Substitutions in a minibinder directed at a bacterial replication protein

The target was a bacterial replication protein, with the sequence: MNALLMAMCFYYDPLSNKVLRSLREIALECGLATKSLSGEVSITRAIRALESLEKDFEFVACSSDCYSTAEIFFTPKLFEFLGVFPLSLSEARLKCLAAKNSGRESAADII

The starting minibinder had the sequence: PLPGESPEERRKRKMLEMLEALRPKMAEQLQFAIAKAAGGVSPAQERRQRKKYRKWLREAMKLQ

Structure prediction before any mutation:
């Protein structure tokens, strides 16, 4: 669970509010995947950890109960736990939009 | 252990304690991801933060 949340923070996208990696990819990175003799990969430990983060701690919201393919969203409770306030996040998103607009203006000015 | 605490309640409490130990590092990773999306991160800064991420991920793996 600890490694899973660390990886999800690293791959988080503020514009979509989603983790931009699949649970399978993160599970392999976190050492929560087991390989069979045939090379099949089991992520049962990662699924259990993600379910706990959603149901027990309410740090994430998943788009479905099929956790292996679900989209993973961050919740206000996670942001509060980590000390990232909603206003700071809204300001960051506005800066992303302003940077895109400024970049267009700068390109036009150059040309 | 706490009086009257079920094994499941103890597991969740211990998990939260481990999450709290990693909280500053997870917060830094989250702030970095936000800054990167806003275009405020150089390739050198990204390489340095990826090294921190790998180090902290290994630390988190020891706690699970």
């Amino acid at each position: 669970m600890n490694a899973l949340l660390m990886a999800m923070c690293f791959y988080y996208d503020p514009l979509s509010n989603k983790v931009l990696r699949s649970l399978r990819e993160i599970a392999l990175e976190c050492g929560l995947a087991t390989k069979s003799l045939s090379g099949e990969v089991s992520i049962t430990r990662a699924i259990r950890a993600l379910e706990s983060l959603e149901k027990d701690f309410e740090f994430v919201a998943c788009s479905s109960d099929c956790y292996s393919t679900a989209e993973i969203f961050f919740t206000p409770k996670l942001f509060e736990f980590l000390g990232v306030f909603p206003l700071s996040l809204s300001e960051a998103r506005l800066k992303c939009l302003a940077a895109k607009n400024s970049g267009r203006e700068s390109a036009a000015d150059i040309i | 252990p706490l009086p009257g605490e079920s094994p499941e309640e103890r597991r969740k409490r211990k998990m939260l304690e481990m999450l709290e130990a990693l909280r500053p590092k997870m917060a830094e990773q989250l702030q970095f991801a936000i800054a990167k999306a806003a275009g405020g991160v150089s390739p050198a800064q990204e390489r340095r933060q990826r090294k921190k991420y790998r180090k902290w991920l290994r630390e988190a793996m020891k706690l699970q």

All structures and binding outcomes described here were predicted by computation, and none came from an assay.

Predicted binding of the L19F/L30F mutant paralleled that of the parent sequence, which was kept. In the binder's first helix, Phe19 reached target Leu5, Leu53, Phe57 and Phe59, beyond the leucine's contacts, while Phe30 traded target Cys9 for Leu82. Binder Arg23 and Met26 lost their packing against target Leu82, which may have offset the gains.

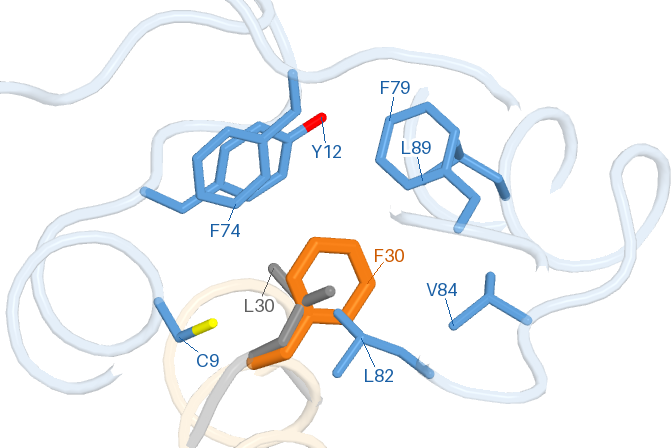
L30F near target Tyr12, Phe74, Phe79 and Leu82, with the old side chain gray, the new one orange and target residues blue. The close-ups each come from a single predicted structure, whose polar contacts are dashed; the description keeps to bonds found in a majority of the models.

As modelled, Q29N/F32Y/A33I/W56M was a loss for binding. The shorter Asn29 only grazed target Cys9 and Phe10, against which glutamine had packed. Binder Ile33 added target Phe10 and Pro14, but nearby binder Leu30 and Ile34 lost contacts, possibly through crowding. The substitutions at 32 and 56 left their contacts unchanged.

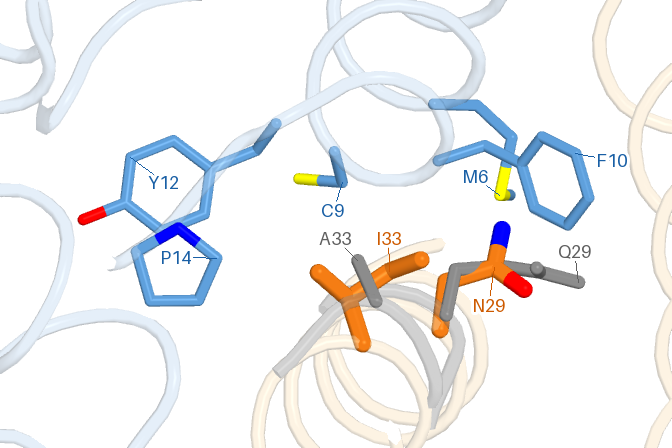
A33I and Q29N with target Cys9, Phe10, Tyr12 and Pro14.

The A27I and Y53M substitutions reduced predicted affinity for the target. Binder Ile27 met target Leu82, as alanine had. In the second helix, Met53 gave up the tyrosine's packing against target Met6 and its hydrogen bond to Glu29, and new contacts with target Tyr11 and Cys30 apparently did not compensate.

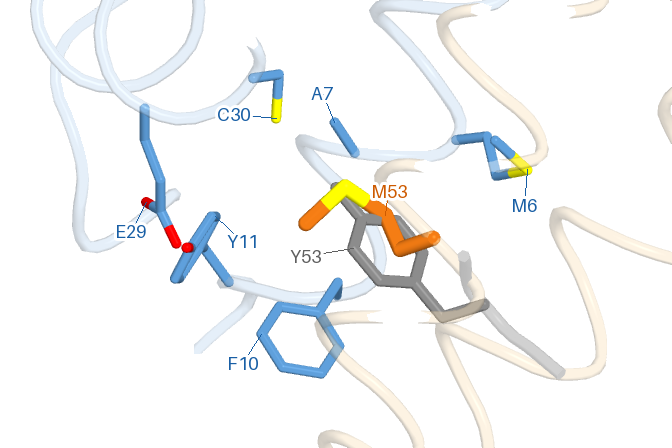
Y53M with target Met6, Phe10, Tyr11 and Glu29.

L30D and Q64L, when placed in the parent sequence, shifted predicted binding very unfavorably. No reliable pose emerged, so only the former contacts offered clues. Binder Leu30 had lain among target Cys9, Tyr12, Phe74, Phe79 and Val84, a nonpolar pocket where burying a carboxylate would probably be costly. The terminal leucine also could not reproduce the glutamine side chain's hydrogen bond to the backbone of target Cys30.

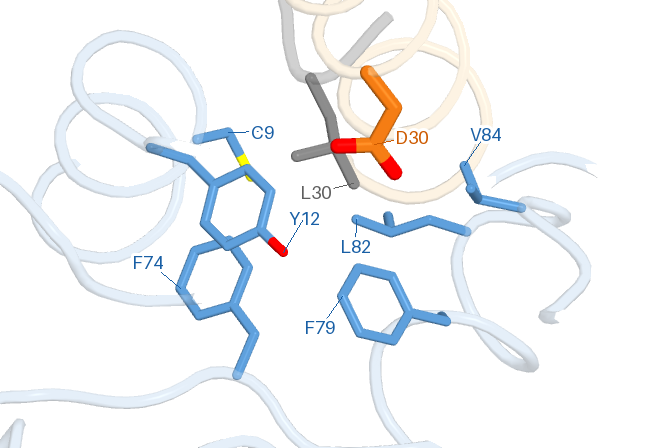
L30D laid onto the earlier design's pose, with target Tyr12, Phe74, Phe79 and Val84.

For the M26F/L30F mutant, predicted affinity improved, and it became the parent sequence. Binder Phe26 kept target Leu5 and Met6 and exchanged Leu82 for Asn2, while Phe30 took up target Leu82 and retained all the leucine's partners. The rings, one helical turn apart, may have filled this largely hydrophobic surface better together, since L30F had brought no gain when paired with L19F.

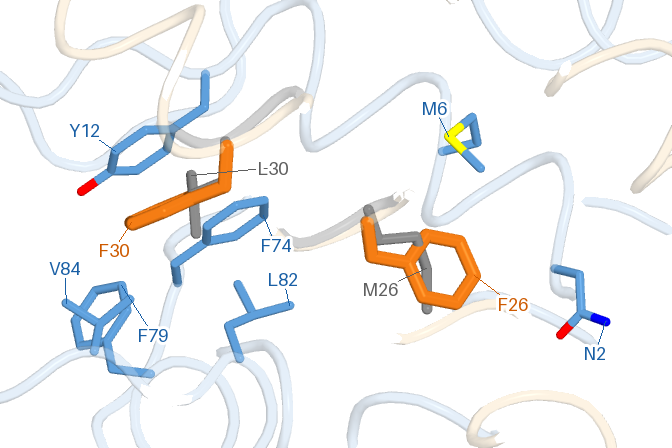
L30F and M26F with target Asn2, Met6, Tyr12, Phe79 and Leu82.

In predicted binding, the K25Y/A38V/M61F/Q64T mutant greatly underperformed the parent sequence. Near the binder's C terminus, Phe61 left target Cys30 for Leu32 and Arg45, and the faint contacts of position 64 moved to target Met1 and Asn2. Binder Tyr25 remained peripheral, Val38 added target Ala92, and Met18 lost a backbone hydrogen bond to target Asn2. These changes did not readily explain so large a decline.

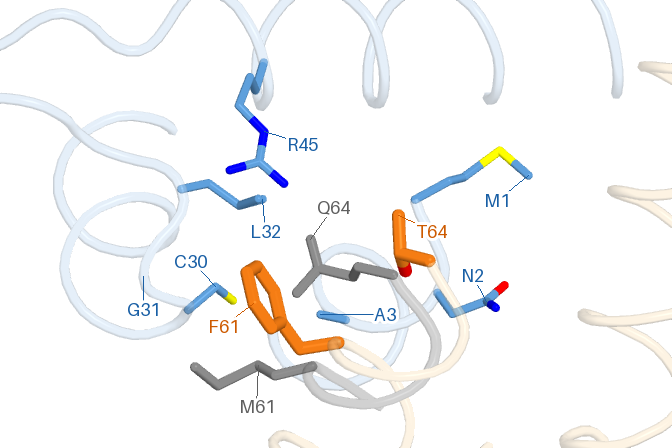
M61F and Q64T with target Met1, Asn2, Cys30, Leu32 and Arg45.

By the computed result, L19K/A27S/F30L/R50N was a large loss for binding. The pose shifted, and binder Leu30 lay against target Pro14 and Ala92, outside the aromatic pocket. Lys19 left target Met1, Asn2 and Phe57 for Phe81, Ser27 had no stable contact, and Asn50 only brushed target Phe10. A charge at one hydrophobic anchor and a smaller side chain at another plausibly unseated the helix.

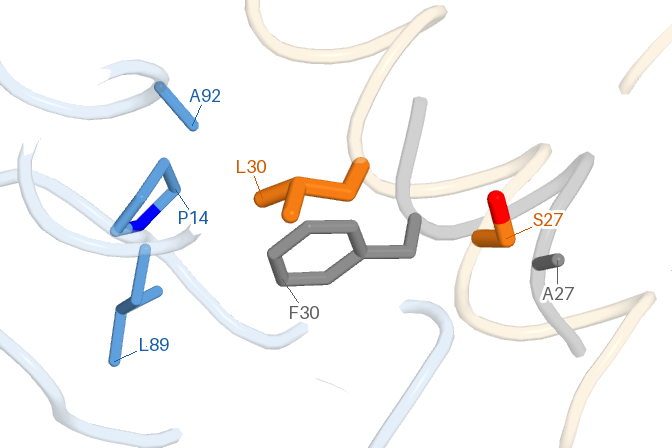
F30L and A27S, with the old binder laid onto the new pose, near target Pro14, Leu89 and Ala92.

The K12N and F30Y substitutions lowered modelled affinity. Neutral Asn12 packed against target Asp56 and Phe57 but lacked the lysine's salt bridge to Asp56. Binder Tyr30 stayed in the pocket, though it lost target Cys9. The missing charge pair, a hydroxyl in nonpolar surroundings, or both could have been responsible.

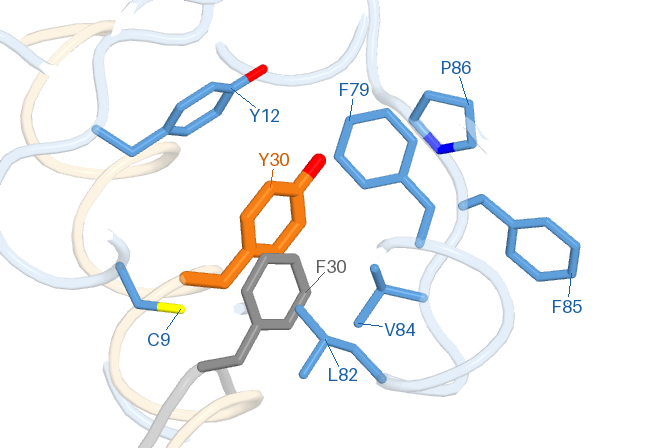
F30Y with target Cys9, Tyr12, Phe79, Leu82 and Val84.

L16W and A37W, introduced into the parent sequence, shifted expected binding sharply for the worse. Binder Trp16 extended from target Phe57 to Phe59 and Phe81, whereas Trp37 met only the alanine's partners, target Pro14 and Cys96. Binder Ala38 lost target Cys96, and Met18 its hydrogen bond to target Asn2. The indoles may have been too bulky for the helix to sit closely.

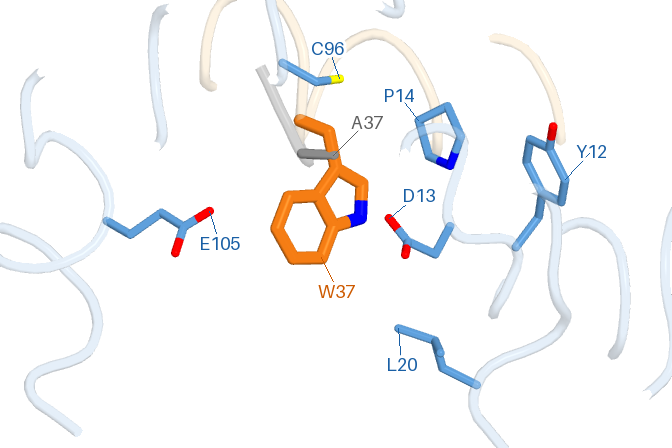
A37W with target Tyr12, Pro14 and Cys96.

For the M15Q/L19F/A27L/M61R mutant, computed affinity improved, and all four substitutions were carried forward. Binder Gln15 preserved packing against target Met1 and Phe57 and added a hydrogen bond to Asn2. Phe19 gained the hydrophobic target residues Leu5, Leu53, Phe59 and Phe81, and Leu27 closed the gap to target Leu82. Binder Arg61 hydrogen-bonded to the backbone of target Cys30, where methionine had only packed. Fuller packing and new polar bonds may both have helped, but no substitution was isolated.

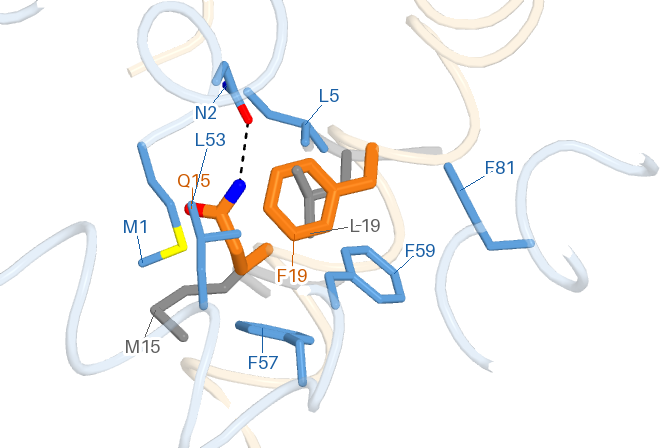
L19F and M15Q with target Asn2, Leu5, Leu53, Phe57, Phe59 and Phe81.

Modelled binding of the Q29I/A37F/Y53F/A60S mutant fell far below that of the parent sequence. Binder Phe53 kept the ring's packing but, lacking a hydroxyl, lost the hydrogen bond to target Glu29, and Ser60 lost target Asn2. Ile29 added target Met6, and Phe37 added target Asp13, Leu20 and Cys96, so wider contact did not ensure a better fit.

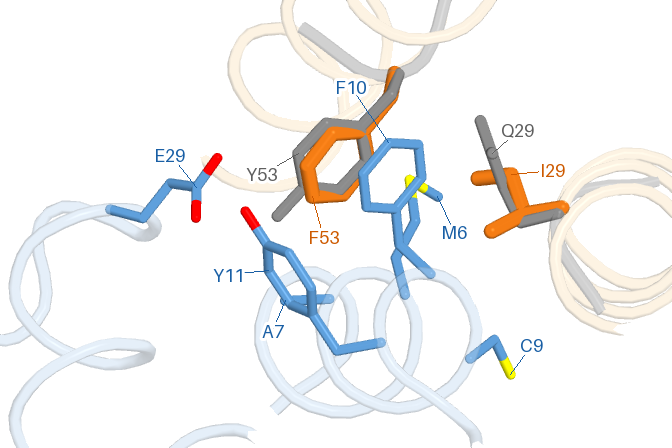
Y53F and Q29I with target Met6, Cys9, Phe10 and Glu29.

On the prediction, Q15Y/K25F amounted to a loss for binding. Binder Tyr15 still lay against target Met1 and Phe57 but lacked the glutamine's hydrogen bond to Asn2, a possible cause. Phe25 reached only target Met6, as lysine had, and probably left much of its ring exposed.

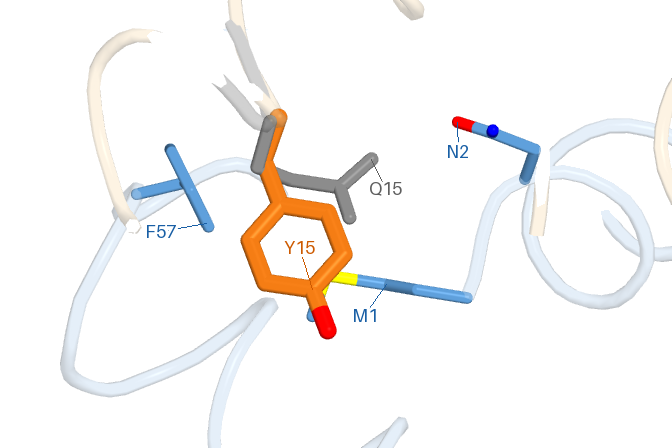
Q15Y with target Met1, Asn2 and Phe57.

The Y53V and A60S substitutions greatly reduced predicted affinity. The short, branched Val53 retained target Phe10 but lost Met6, Ala7 and the hydrogen bond to Glu29. Binder Ser60 no longer rested against target Asn2 and Ala3, suggesting that the second helix had loosened at both positions.

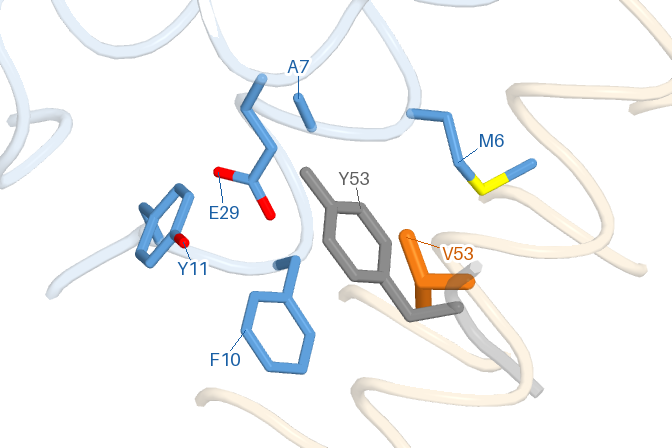
Y53V with target Met6, Ala7, Phe10 and Glu29.

G40E and Q49G, when placed in the parent sequence, shifted computed binding favorably, and both were retained. In the binder's loop, where glycine had made no lasting contact, Glu40 formed a salt bridge with target Lys95. Position 49 only skimmed target Phe10 before and after. Binder Leu57 and Arg61 gained packing against target Glu29 and Cys30, respectively, while Arg11 lost a salt bridge to target Asp56. The new charge pair was a plausible cause, although G40E was not examined alone.

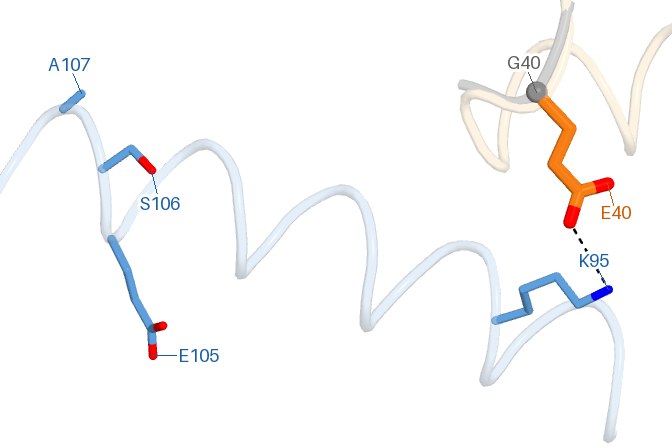
G40E with target Lys95, Glu105 and Ser106.

For the E20W/I34V/A38W/R50Q mutant, expected affinity declined. Binder Trp20, Val34 and Gln50 kept their predecessors' partners, target Phe81, Pro14 and Phe10, respectively. Trp38 kept target Lys95 and Cys96, packed against Ala92 and hydrogen-bonded to its backbone. The contacts did not account for the decline.

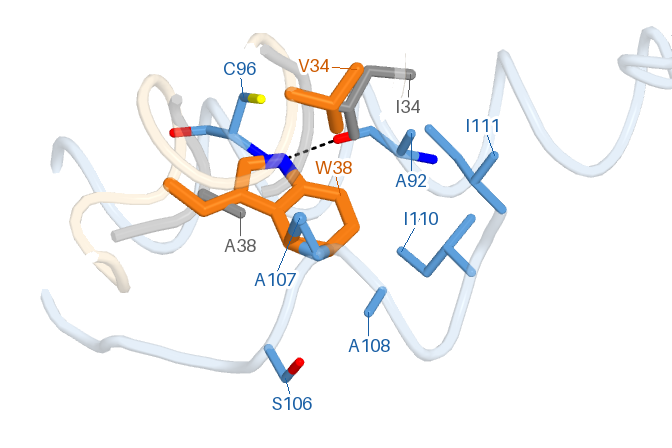
A38W and I34V with target Ala92, Cys96 and Ile110.

In predicted binding, the F19Y/F30P mutant underperformed the parent sequence. Binder Tyr19 kept all the phenylalanine's partners except target Asn2. Pro30 touched only target Cys9, giving up Tyr12, Phe74, Phe79, Leu82 and Val84. The vacated pocket, along with proline's tendency to disrupt helices, offered the likelier explanation.

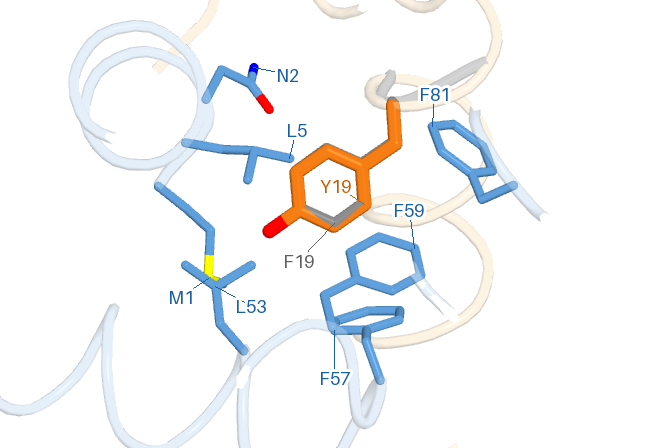
F19Y with target Leu5, Leu53, Phe57, Phe59 and Phe81.

The best design carried M15Q, L19F, M26F, A27L, L30F, G40E, Q49G and M61R. It was predicted to bind far better than the starting minibinder, with a confidently modelled interface, and its sequence was: PLPGESPEERRKRKQLEMFEALRPKFLEQFQFAIAKAAGEVSPAQERRGRKKYRKWLREARKLQ

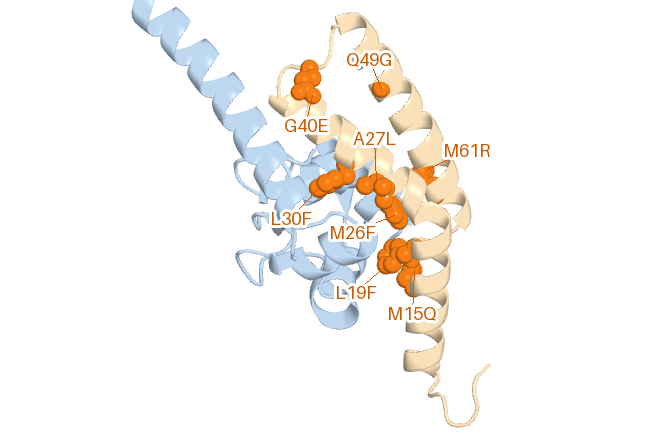
The final complex, with the target pale blue, the binder pale orange and side chains that differ from the start as orange spheres.

Overall, the predictions favored a hydrophobic face on the binder's first helix, with Phe19 against target Leu53, Phe57, Phe59 and Phe81, Phe26 over target Leu5 and Met6, and Phe30 among target Tyr12, Phe74 and Phe79. On the second helix they favored Tyr53, whose ring packed while its hydroxyl bonded to target Glu29, and a small nonpolar Ala60. Around this core, the favored designs paired binder Lys12 with target Asp56, Gln15 with target Asn2, and Glu40 with target Lys95. The predictions disfavored mutants with a charge at binder position 19 or 30, tyrosine or proline at 30, any tested replacement of Tyr53, or bulkier residues at 37 and 38. Because substitutions always came in groups, each single-position preference remained an inference.